# Redesigning a minibinder for a Nitrospira RiboL-PSP-HEPN domain-containing protein

Target sequence: MKNGDPIRWFSMHQFLCEHYQHLSDKLEEYLISEINQFSNTINSLGQRSAREDLNSWALATLYPNTVRYSMFITLYKQFEYALTEACHELEKDHPNSEKLSDLKDKGIRRAHTYLHKVVGIEEPFEPASWQKIKDLNTLRNKIIHNDAIIKTNEKDHINIVKRINVWAPVIIKETRIVLCNNFIKHASQFLYKQTSYVAENLRTAGWE

Starting binder: MFVELFEEFIEEFSKAVKKIYDDEDDDTSDEELKKLIYDAFDTLLDKFIAKIKKALSSALAELEDEEDDEDDDEEDE

Computed backbone of the complex, before any changes:
Amino acid sequence: MKNGDPIRWFSMHQFLCEHYQHLSDKLEEYLISEINQFSNTINSLGQRSAREDLNSWALATLYPNTVRYSMFITLYKQFEYALTEACHELEKDHPNSEKLSDLKDKGIRRAHTYLHKVVGIEEPFEPASWQKIKDLNTLRNKIIHNDAIIKTNEKDHINIVKRINVWAPVIIKETRIVLCNNFIKHASQFLYKQTSYVAENLRTAGWE
Amino acid sequence: MFVELFEEFIEEFSKAVKKIYDDEDDDTSDEELKKLIYDAFDTLLDKFIAKIKKALSSALAELEDEEDDEDDDEEDE
């Protein structure tokens, strides 16, 4: 009989993923509406000033990017949190093993190690997905710590963005990371699938 | 960035979902649970969008004030 309840944490993340796509659509609609309203006001006043060009750029480019950055950061953080809390529940069934806090790594790498080495899941995530999870973590860190800038000499990071772009639309424009229109949708769907895969492994092993 | 606002929204939504599960009895169907969760999301969405609108308006106002302050300093001489 299992003492922990790890799968509930994945269900909460999955509900977020399902609704986060709807939230993204609503925010994009709002931003488009604000851009149109601002453009109509400027056109009725005649020629644009430098201030009005700055505000147009902020509404059309800066704020949509910043909203997408914020959604991605919090989406990935919640995925990480769900895995971490699921691991804490699994500790209830592994009292004689290393605890999550005893492992060297942090965040998602530590959760992966715990699931693999302590819980004994051979493949915690879908095949070929661990690299994608790590790539998203690198992208998040660039957004948080480097103002979403990847310099032209950072070949490894440029390659990571190209790799992500195969399955979730993201580009680099003039050294800045641009999360494209459907990036949040694809990232949400991918992370949903990974929590489903971990949950099924745990169900097969006897957790409910 | 708007990270803190999104974190507040996620936290409120998670609390609402937890309450739905804590209050449900054994007879509640999966479809009923999904509807309750969706309704909780919709309830929180309008409040959250209002917060984002306010944050966006404030950011634009701060940008305009910085330009006006620089121009005013040059004109006062």

All structures and outcomes here are model predictions, and none comes from an experiment.

## Step 1: Phe2Leu + Phe6Leu + Leu63Phe

Do these substitutions increase binding, decrease it or leave it unchanged?

Prediction: Binding decreases.

In the parent, here the starting binder, Phe2 rests against target Thr66 and Val67, and Leu63 meets target Leu54. Phe6, in the first helix, nestles among target Tyr20, Leu23, Leu27, Ser70, Met71 and Thr74. The variant cannot be placed reliably. Losing aromatic bulk may be responsible, though no substitution is isolated.

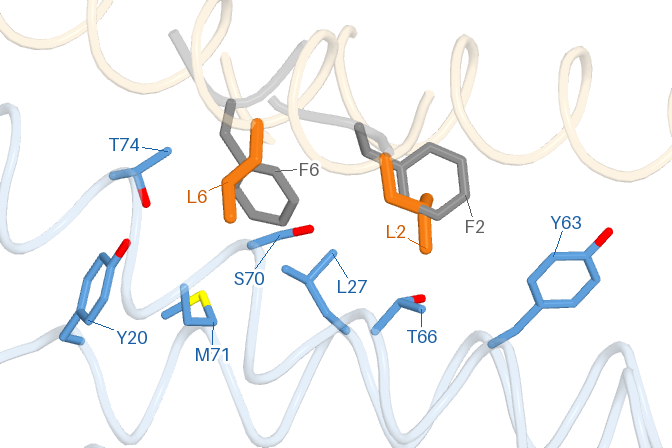
Phe6Leu and Phe2Leu near target Tyr20, Thr66 and Met71, with old side chains gray, new ones orange and target residues blue. Here and below, any dashes link polar atoms that lie close in one sampled model; some don't hold up in repeat predictions, and the text doesn't count them.

## Step 2: Glu7Ala + Tyr21Val

Is this pair harmful or helpful?

Prediction: Harmful, apparently.

Binder Glu7 forms a salt bridge with target Lys77, and binder Tyr21 leans on target Phe15. Alanine has no charge and valine has little reach, so either could matter, but the variant's position is too uncertain to tell.

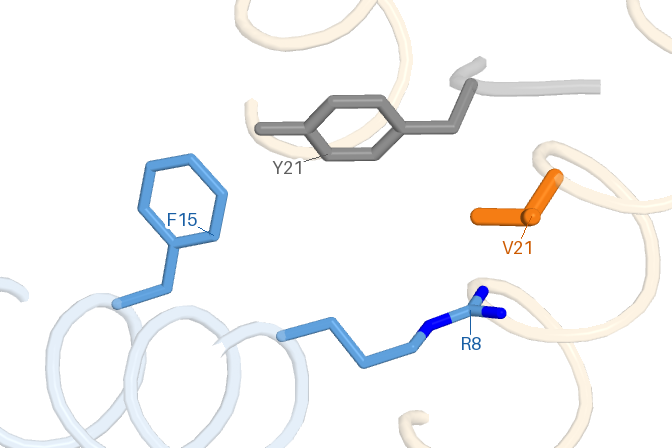
Tyr21Val with target Arg8 and Phe15.

## Step 3: Phe6Tyr + Phe9Leu

Does this pair loosen the binder's hold?

Prediction: Yes, the hold is reduced.

Tyrosine adds a hydroxyl to the largely nonpolar pocket around binder Phe6, while leucine replaces a ring touching target Leu23. No dependable binding mode emerges, so a poorly accommodated hydroxyl is only one possible cause.

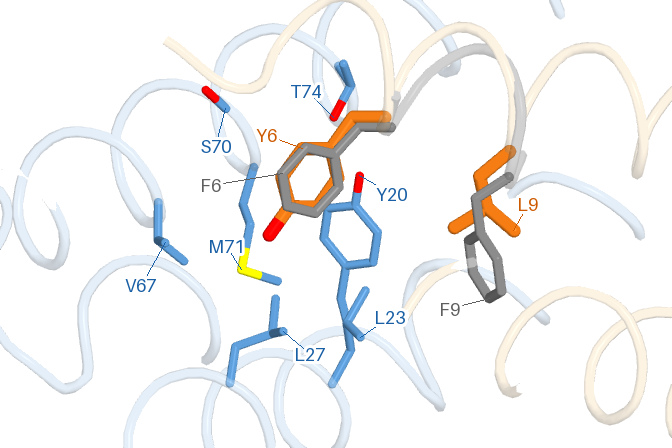
Phe6Tyr and Phe9Leu near target Tyr20, Leu23 and Met71.

## Step 4: Phe2Tyr + Val3Ser

Does binding rise, fall or stay level with this pair?

Prediction: It falls.

Binder Phe2 covers target Thr66 and Val67, and binder Val3 sits against target Ser70 and Ile73. Both substitutions add polarity, which may suit this patch poorly. The model cannot settle on a placement.

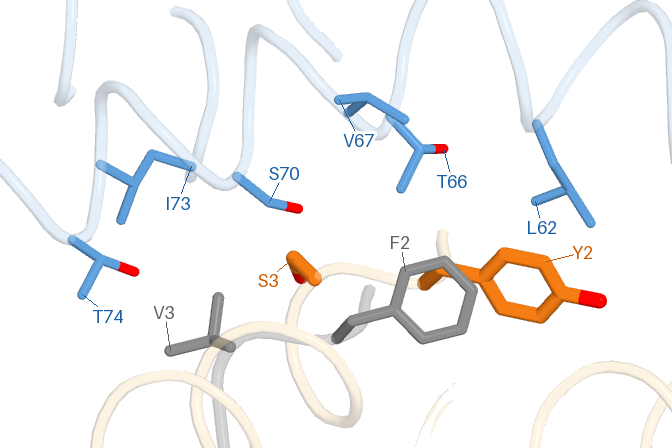
Phe2Tyr and Val3Ser near target Thr66, Val67, Ser70 and Ile73.

## Step 5: Phe2Tyr + Leu63Arg + Asp68Tyr

Do these substitutions help or harm?

Prediction: They appear to harm.

Besides altering binder Phe2, they put a charge where Leu63 meets target Leu54 and remove the acid that pairs with target Arg51. Any of these might contribute, and the modelled complex is unreliable. The starting binder remains the parent.

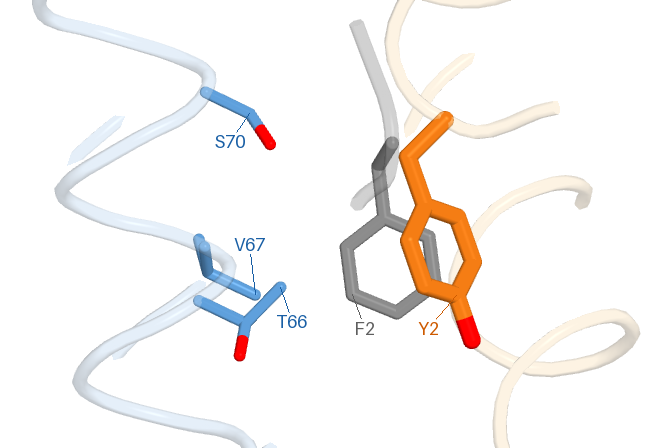
Phe2Tyr, laid onto the earlier design's pose, with target Thr66, Val67 and Ser70.

## Step 6: Phe41Tyr

Does this substitution weaken the grip on the target?

Prediction: No, the grip becomes much firmer.

Phe41, in the binder's second helix, lies against target His19. Tyrosine keeps that contact, reaches target His22 and hydrogen-bonds to it, and also bonds to the target backbone at His19 and Leu23. The hydroxyl probably pays off because it finds polar partners here. Although binder Met1 loses target Ile143, this variant becomes the parent.

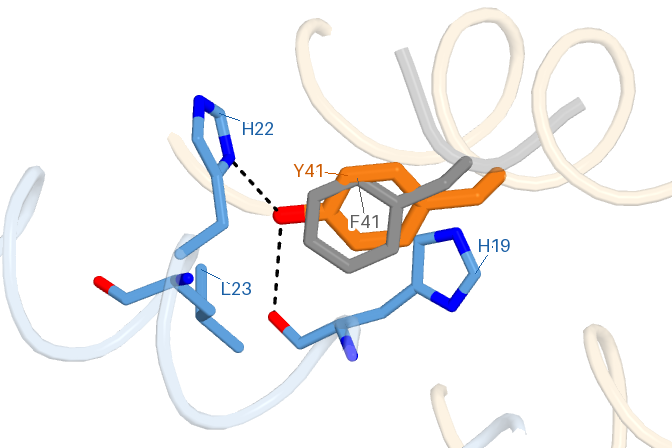
Phe41Tyr with target His19, His22 and Leu23.

## Step 7: Phe6Tyr + Phe9Met + Leu63Ala

Is binding increased, decreased or unchanged by this trio?

Prediction: Greatly decreased.

A hydroxyl again enters binder Phe6's pocket, Phe9 loses its ring beside target Leu23, and alanine offers target Leu54 little surface. With no trustworthy placement, their separate effects are unknown.

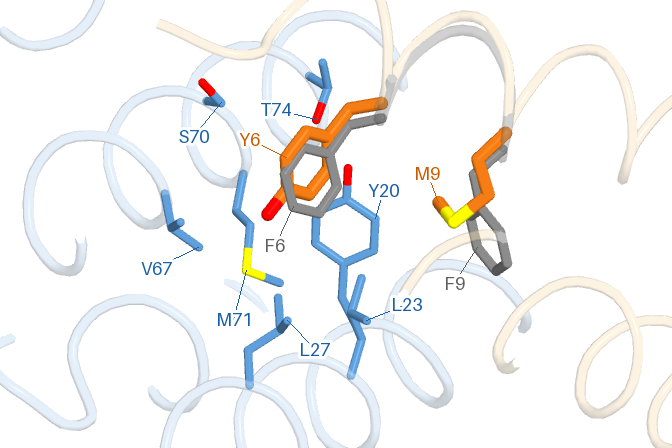
Phe6Tyr and Phe9Met near target Tyr20, Leu23 and Met71.

## Step 8: Phe9Leu + Tyr21Lys

Is this combination harmful or helpful?

Prediction: Very harmful, apparently.

Binder Leu9 only grazes target Leu23, and Lys21 gives up the tyrosine's contact with target Phe15. Binder Leu45 picks up Leu23, but Tyr41 loses its hydrogen bonds to target His22 and the His19 backbone. The rings may help seat the binder so those bonds can form.

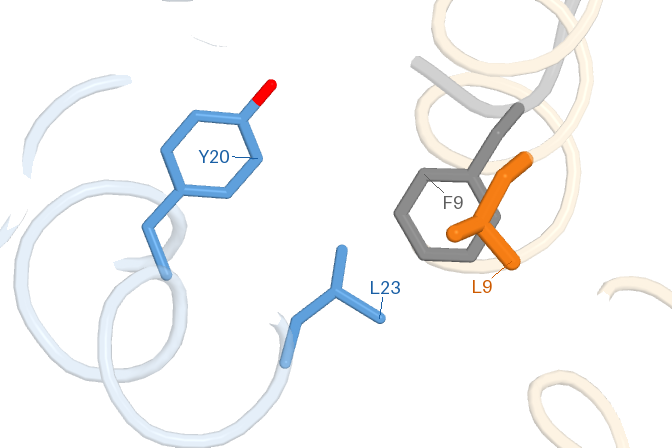
Phe9Leu with target Tyr20 and Leu23.

## Step 9: Ile10Leu

Does this swap reduce the binder's hold?

Prediction: Yes, the hold weakens.

Binder Ile10 touches target Leu16, Tyr20 and Thr74, and leucine misses Tyr20. Some contacts appear elsewhere, but binder Phe6 loses target Leu23, and Tyr41 loses its bond to the target His19 backbone. The side chains are the same size, so their different branching probably disturbs the fit.

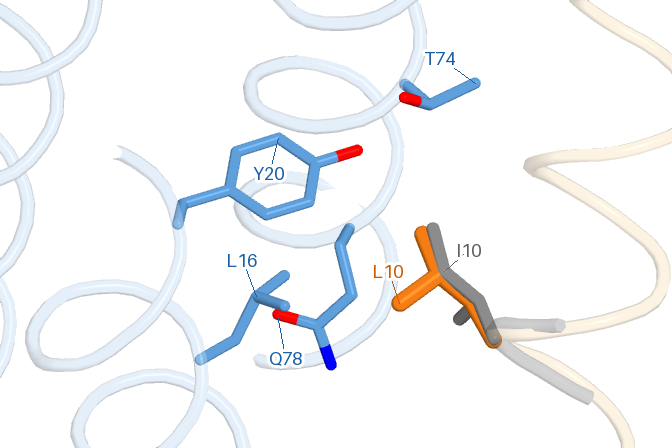
Ile10Leu with target Leu16, Tyr20, Thr74 and Gln78.

## Step 10: Leu56Glu

Does binding go up, go down or stay put?

Prediction: It goes down sharply.

Leu56, in the binder's second helix, lies against target Tyr30 and Tyr63. With glutamate there, the model finds no convincing arrangement. Burying a charge against these aromatic rings is probably costly.

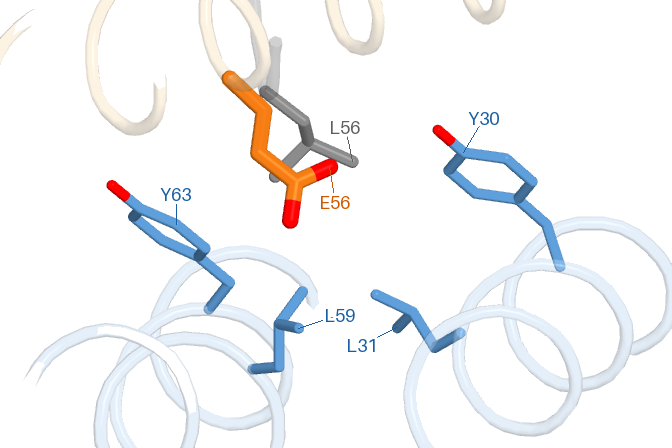
Leu56Glu, laid onto the earlier design's pose, with target Tyr30, Leu31, Leu59 and Tyr63.

## Step 11: Ile37Phe + Phe48Tyr

Does this pair help or hurt?

Prediction: It appears to hurt considerably.

Binder residue 37 trades target Phe15 for Ser11 and Met12, while Tyr48 loses the phenylalanine's contact with target Leu23. Binder Phe6 and Ile10 also lose target Tyr20 and Thr74, respectively. Despite some new contacts, the larger side chains may push the helices out of their favored position.

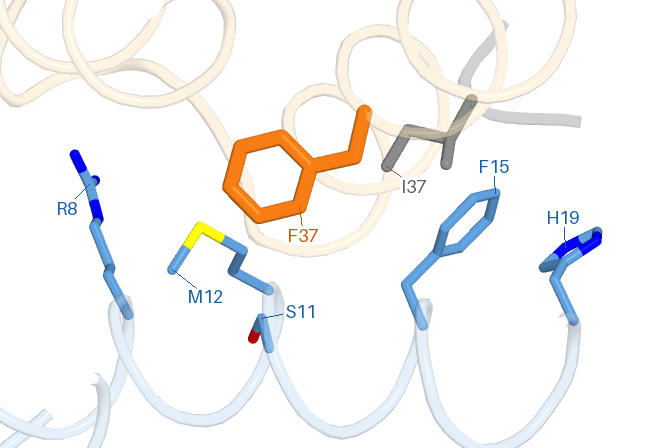
Ile37Phe with target Ser11, Met12 and Phe15.

## Step 12: Val3Lys + Phe13Val

Is the hold reduced by this pair?

Prediction: Yes, severely.

Binder Val3 contacts target Ser70 and Ile73, while Phe13 spans target Phe15 and His19. Lysine brings charge to the first site and valine shrinks the second. Either could explain why the variant has no reliable placement.

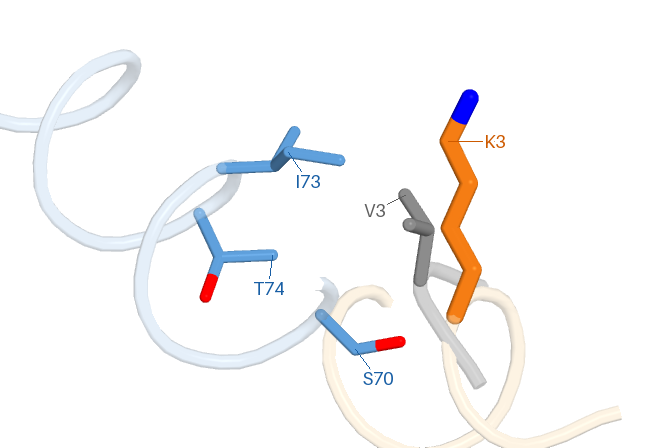
Val3Lys with target Ser70, Ile73 and Thr74.

## Step 13: Lys53Trp

Does this substitution increase binding, decrease it or make no difference?

Prediction: It decreases binding greatly.

Binder Lys53 lies against target Tyr30. A flexible lysine can rest on a ring while keeping its charge in water, and rigid tryptophan may be too bulky here. The variant's placement is too doubtful to confirm this.

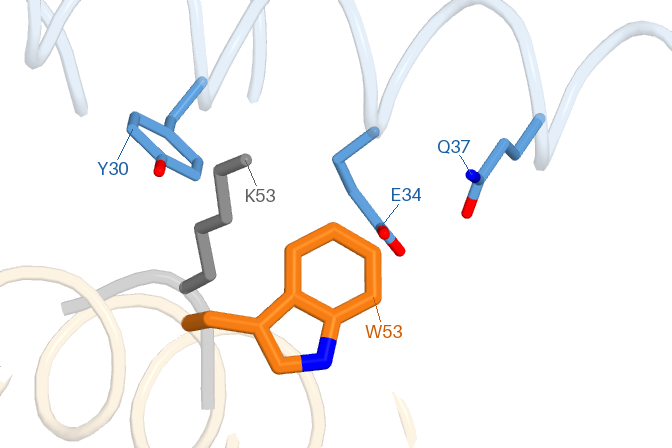
Lys53Trp with target Tyr30, Glu34 and Gln37.

## Step 14: Lys18Phe + Asp76Leu

Are these substitutions harmful or helpful?

Prediction: Helpful, apparently.

Neither original residue contacts the target steadily. Phe18, in the binder's first helix, now meets target Arg8, Trp9 and Met12, while Leu76 stays disengaged in the tail. Binder Asp22 gains a salt bridge with target Arg8, and Phe9 and Ser14 reach target Tyr20 and Met12, respectively. The ring plausibly extends the interface, though it is not tested alone. Both substitutions pass into the new parent.

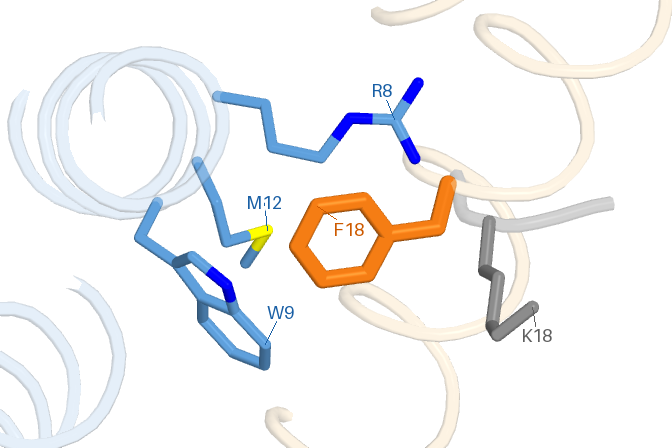
Lys18Phe with target Arg8, Trp9 and Met12.

## Step 15: Ser14Gln + Ser57Lys + Glu64Leu

Does this trio loosen the hold?

Prediction: No, the hold becomes firmer.

Binder Gln14 keeps target Met12 and adds Trp9. Binder Leu64 gives up glutamate's hydrogen bond to target Asn55 but lies against Arg51, Leu54 and Asn55, with a backbone hydrogen bond to Arg51. Lys57, like the serine, only brushes target Tyr30. Broader packing may explain the gain, but the credit cannot be divided. All three are carried forward.

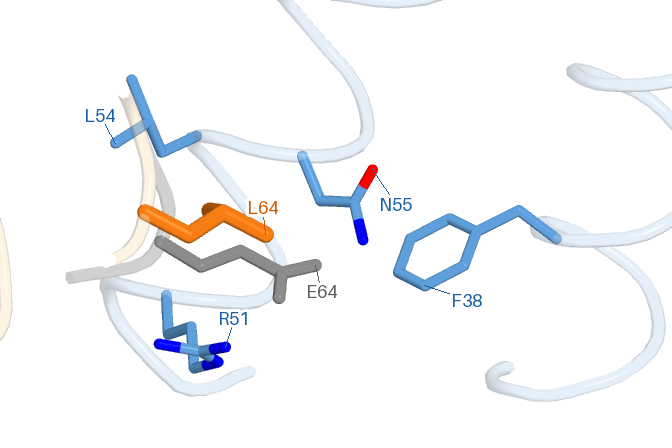
Glu64Leu with target Arg51, Leu54 and Asn55.

## Step 16: Phe6Ile

Does binding strengthen, weaken or stay the same?

Prediction: It weakens.

Isoleucine keeps target Ser70, Met71 and Thr74 but no longer reaches Tyr20, Leu23 or Leu27. The ring seems to bridge two target helices, which a shorter side chain cannot do. Together with the earlier leucine and tyrosine variants, this suggests that the pocket prefers a large, wholly nonpolar ring.

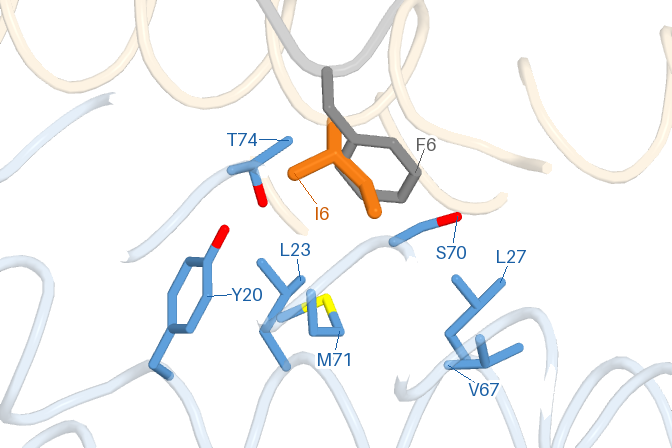
Phe6Ile among target Tyr20, Leu23, Leu27, Ser70, Met71 and Thr74.

## Step 17: Glu67Tyr

Is this substitution harmful or helpful?

Prediction: Neither, apparently.

Binder Glu67 touches target Leu54, and tyrosine adds Ala50 and Arg51. Binder Leu64 meanwhile loses its backbone hydrogen bond to Arg51, so gain and loss may cancel. The parent is retained.

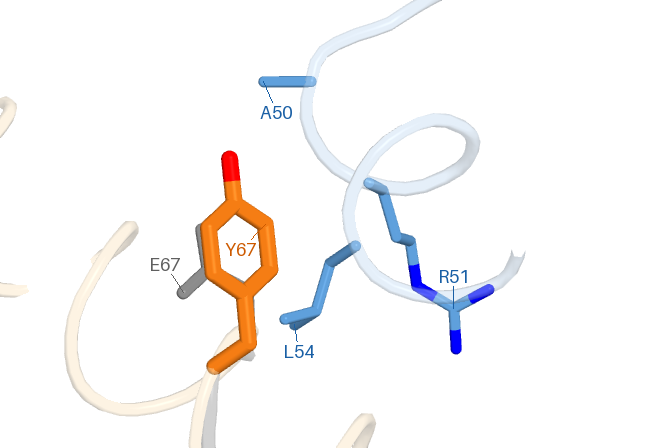
Glu67Tyr with target Ala50, Arg51 and Leu54.

## Step 18: Ile37Val + Glu75Leu

Does this pair reduce the hold on the target?

Prediction: No, the hold is about the same.

Binder Val37 still touches target Phe15, so isoleucine's extra carbon seems dispensable. Position 75, in the binder's tail, has no lasting target contact before or after. Neither substitution is kept.

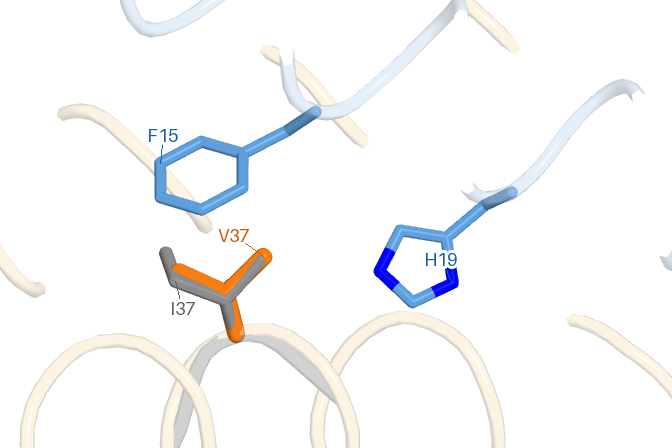
Ile37Val with target Phe15 and His19.

## The resulting design

The best design comes from step 15 and carries Ser14Gln + Lys18Phe + Phe41Tyr + Ser57Lys + Glu64Leu + Asp76Leu. It is predicted to bind far better than the starting binder, and its interface is modelled with confidence.

Final binder: MFVELFEEFIEEFQKAVFKIYDDEDDDTSDEELKKLIYDAYDTLLDKFIAKIKKALKSALAELLDEEDDEDDDEELE

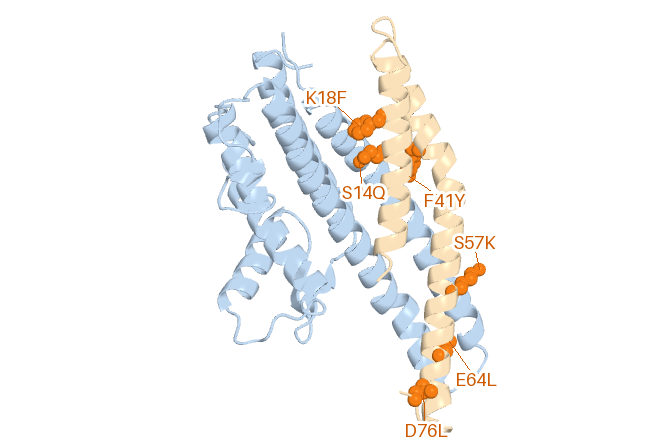
The final complex, with the target pale blue, the binder pale orange and side chains that differ from the start as orange spheres.

## What this target wants

The predictions favor a long, mostly hydrophobic face across both binder helices. Single substitutions give the clearest evidence: phenylalanine at binder position 6 to span the pocket from target Tyr20 to Thr74, isoleucine at 10 against target Leu16 and Thr74, and leucine at 56 against target Tyr30 and Tyr63. Position 53 does better with lysine than tryptophan. At 41, tyrosine is strongly favored, probably for its hydrogen bonds around target His19, His22 and Leu23.

Grouped substitutions give more tentative support to binder Phe18 and Gln14 near target Trp9 and Met12, and to Leu64 near target Leu54. They also suggest keeping the binder's rings at 2, 9, 13, 21 and 48, the nonpolar Val3 and Leu63, and the acids Glu7 and Asp68 opposite target Lys77 and Arg51. Position 67 appears tolerant, and 37 seems to accept valine.

The predictions argue against shrinking the contacting rings, putting charge into nonpolar patches, and adding bulk or hydroxyls without room or a polar partner.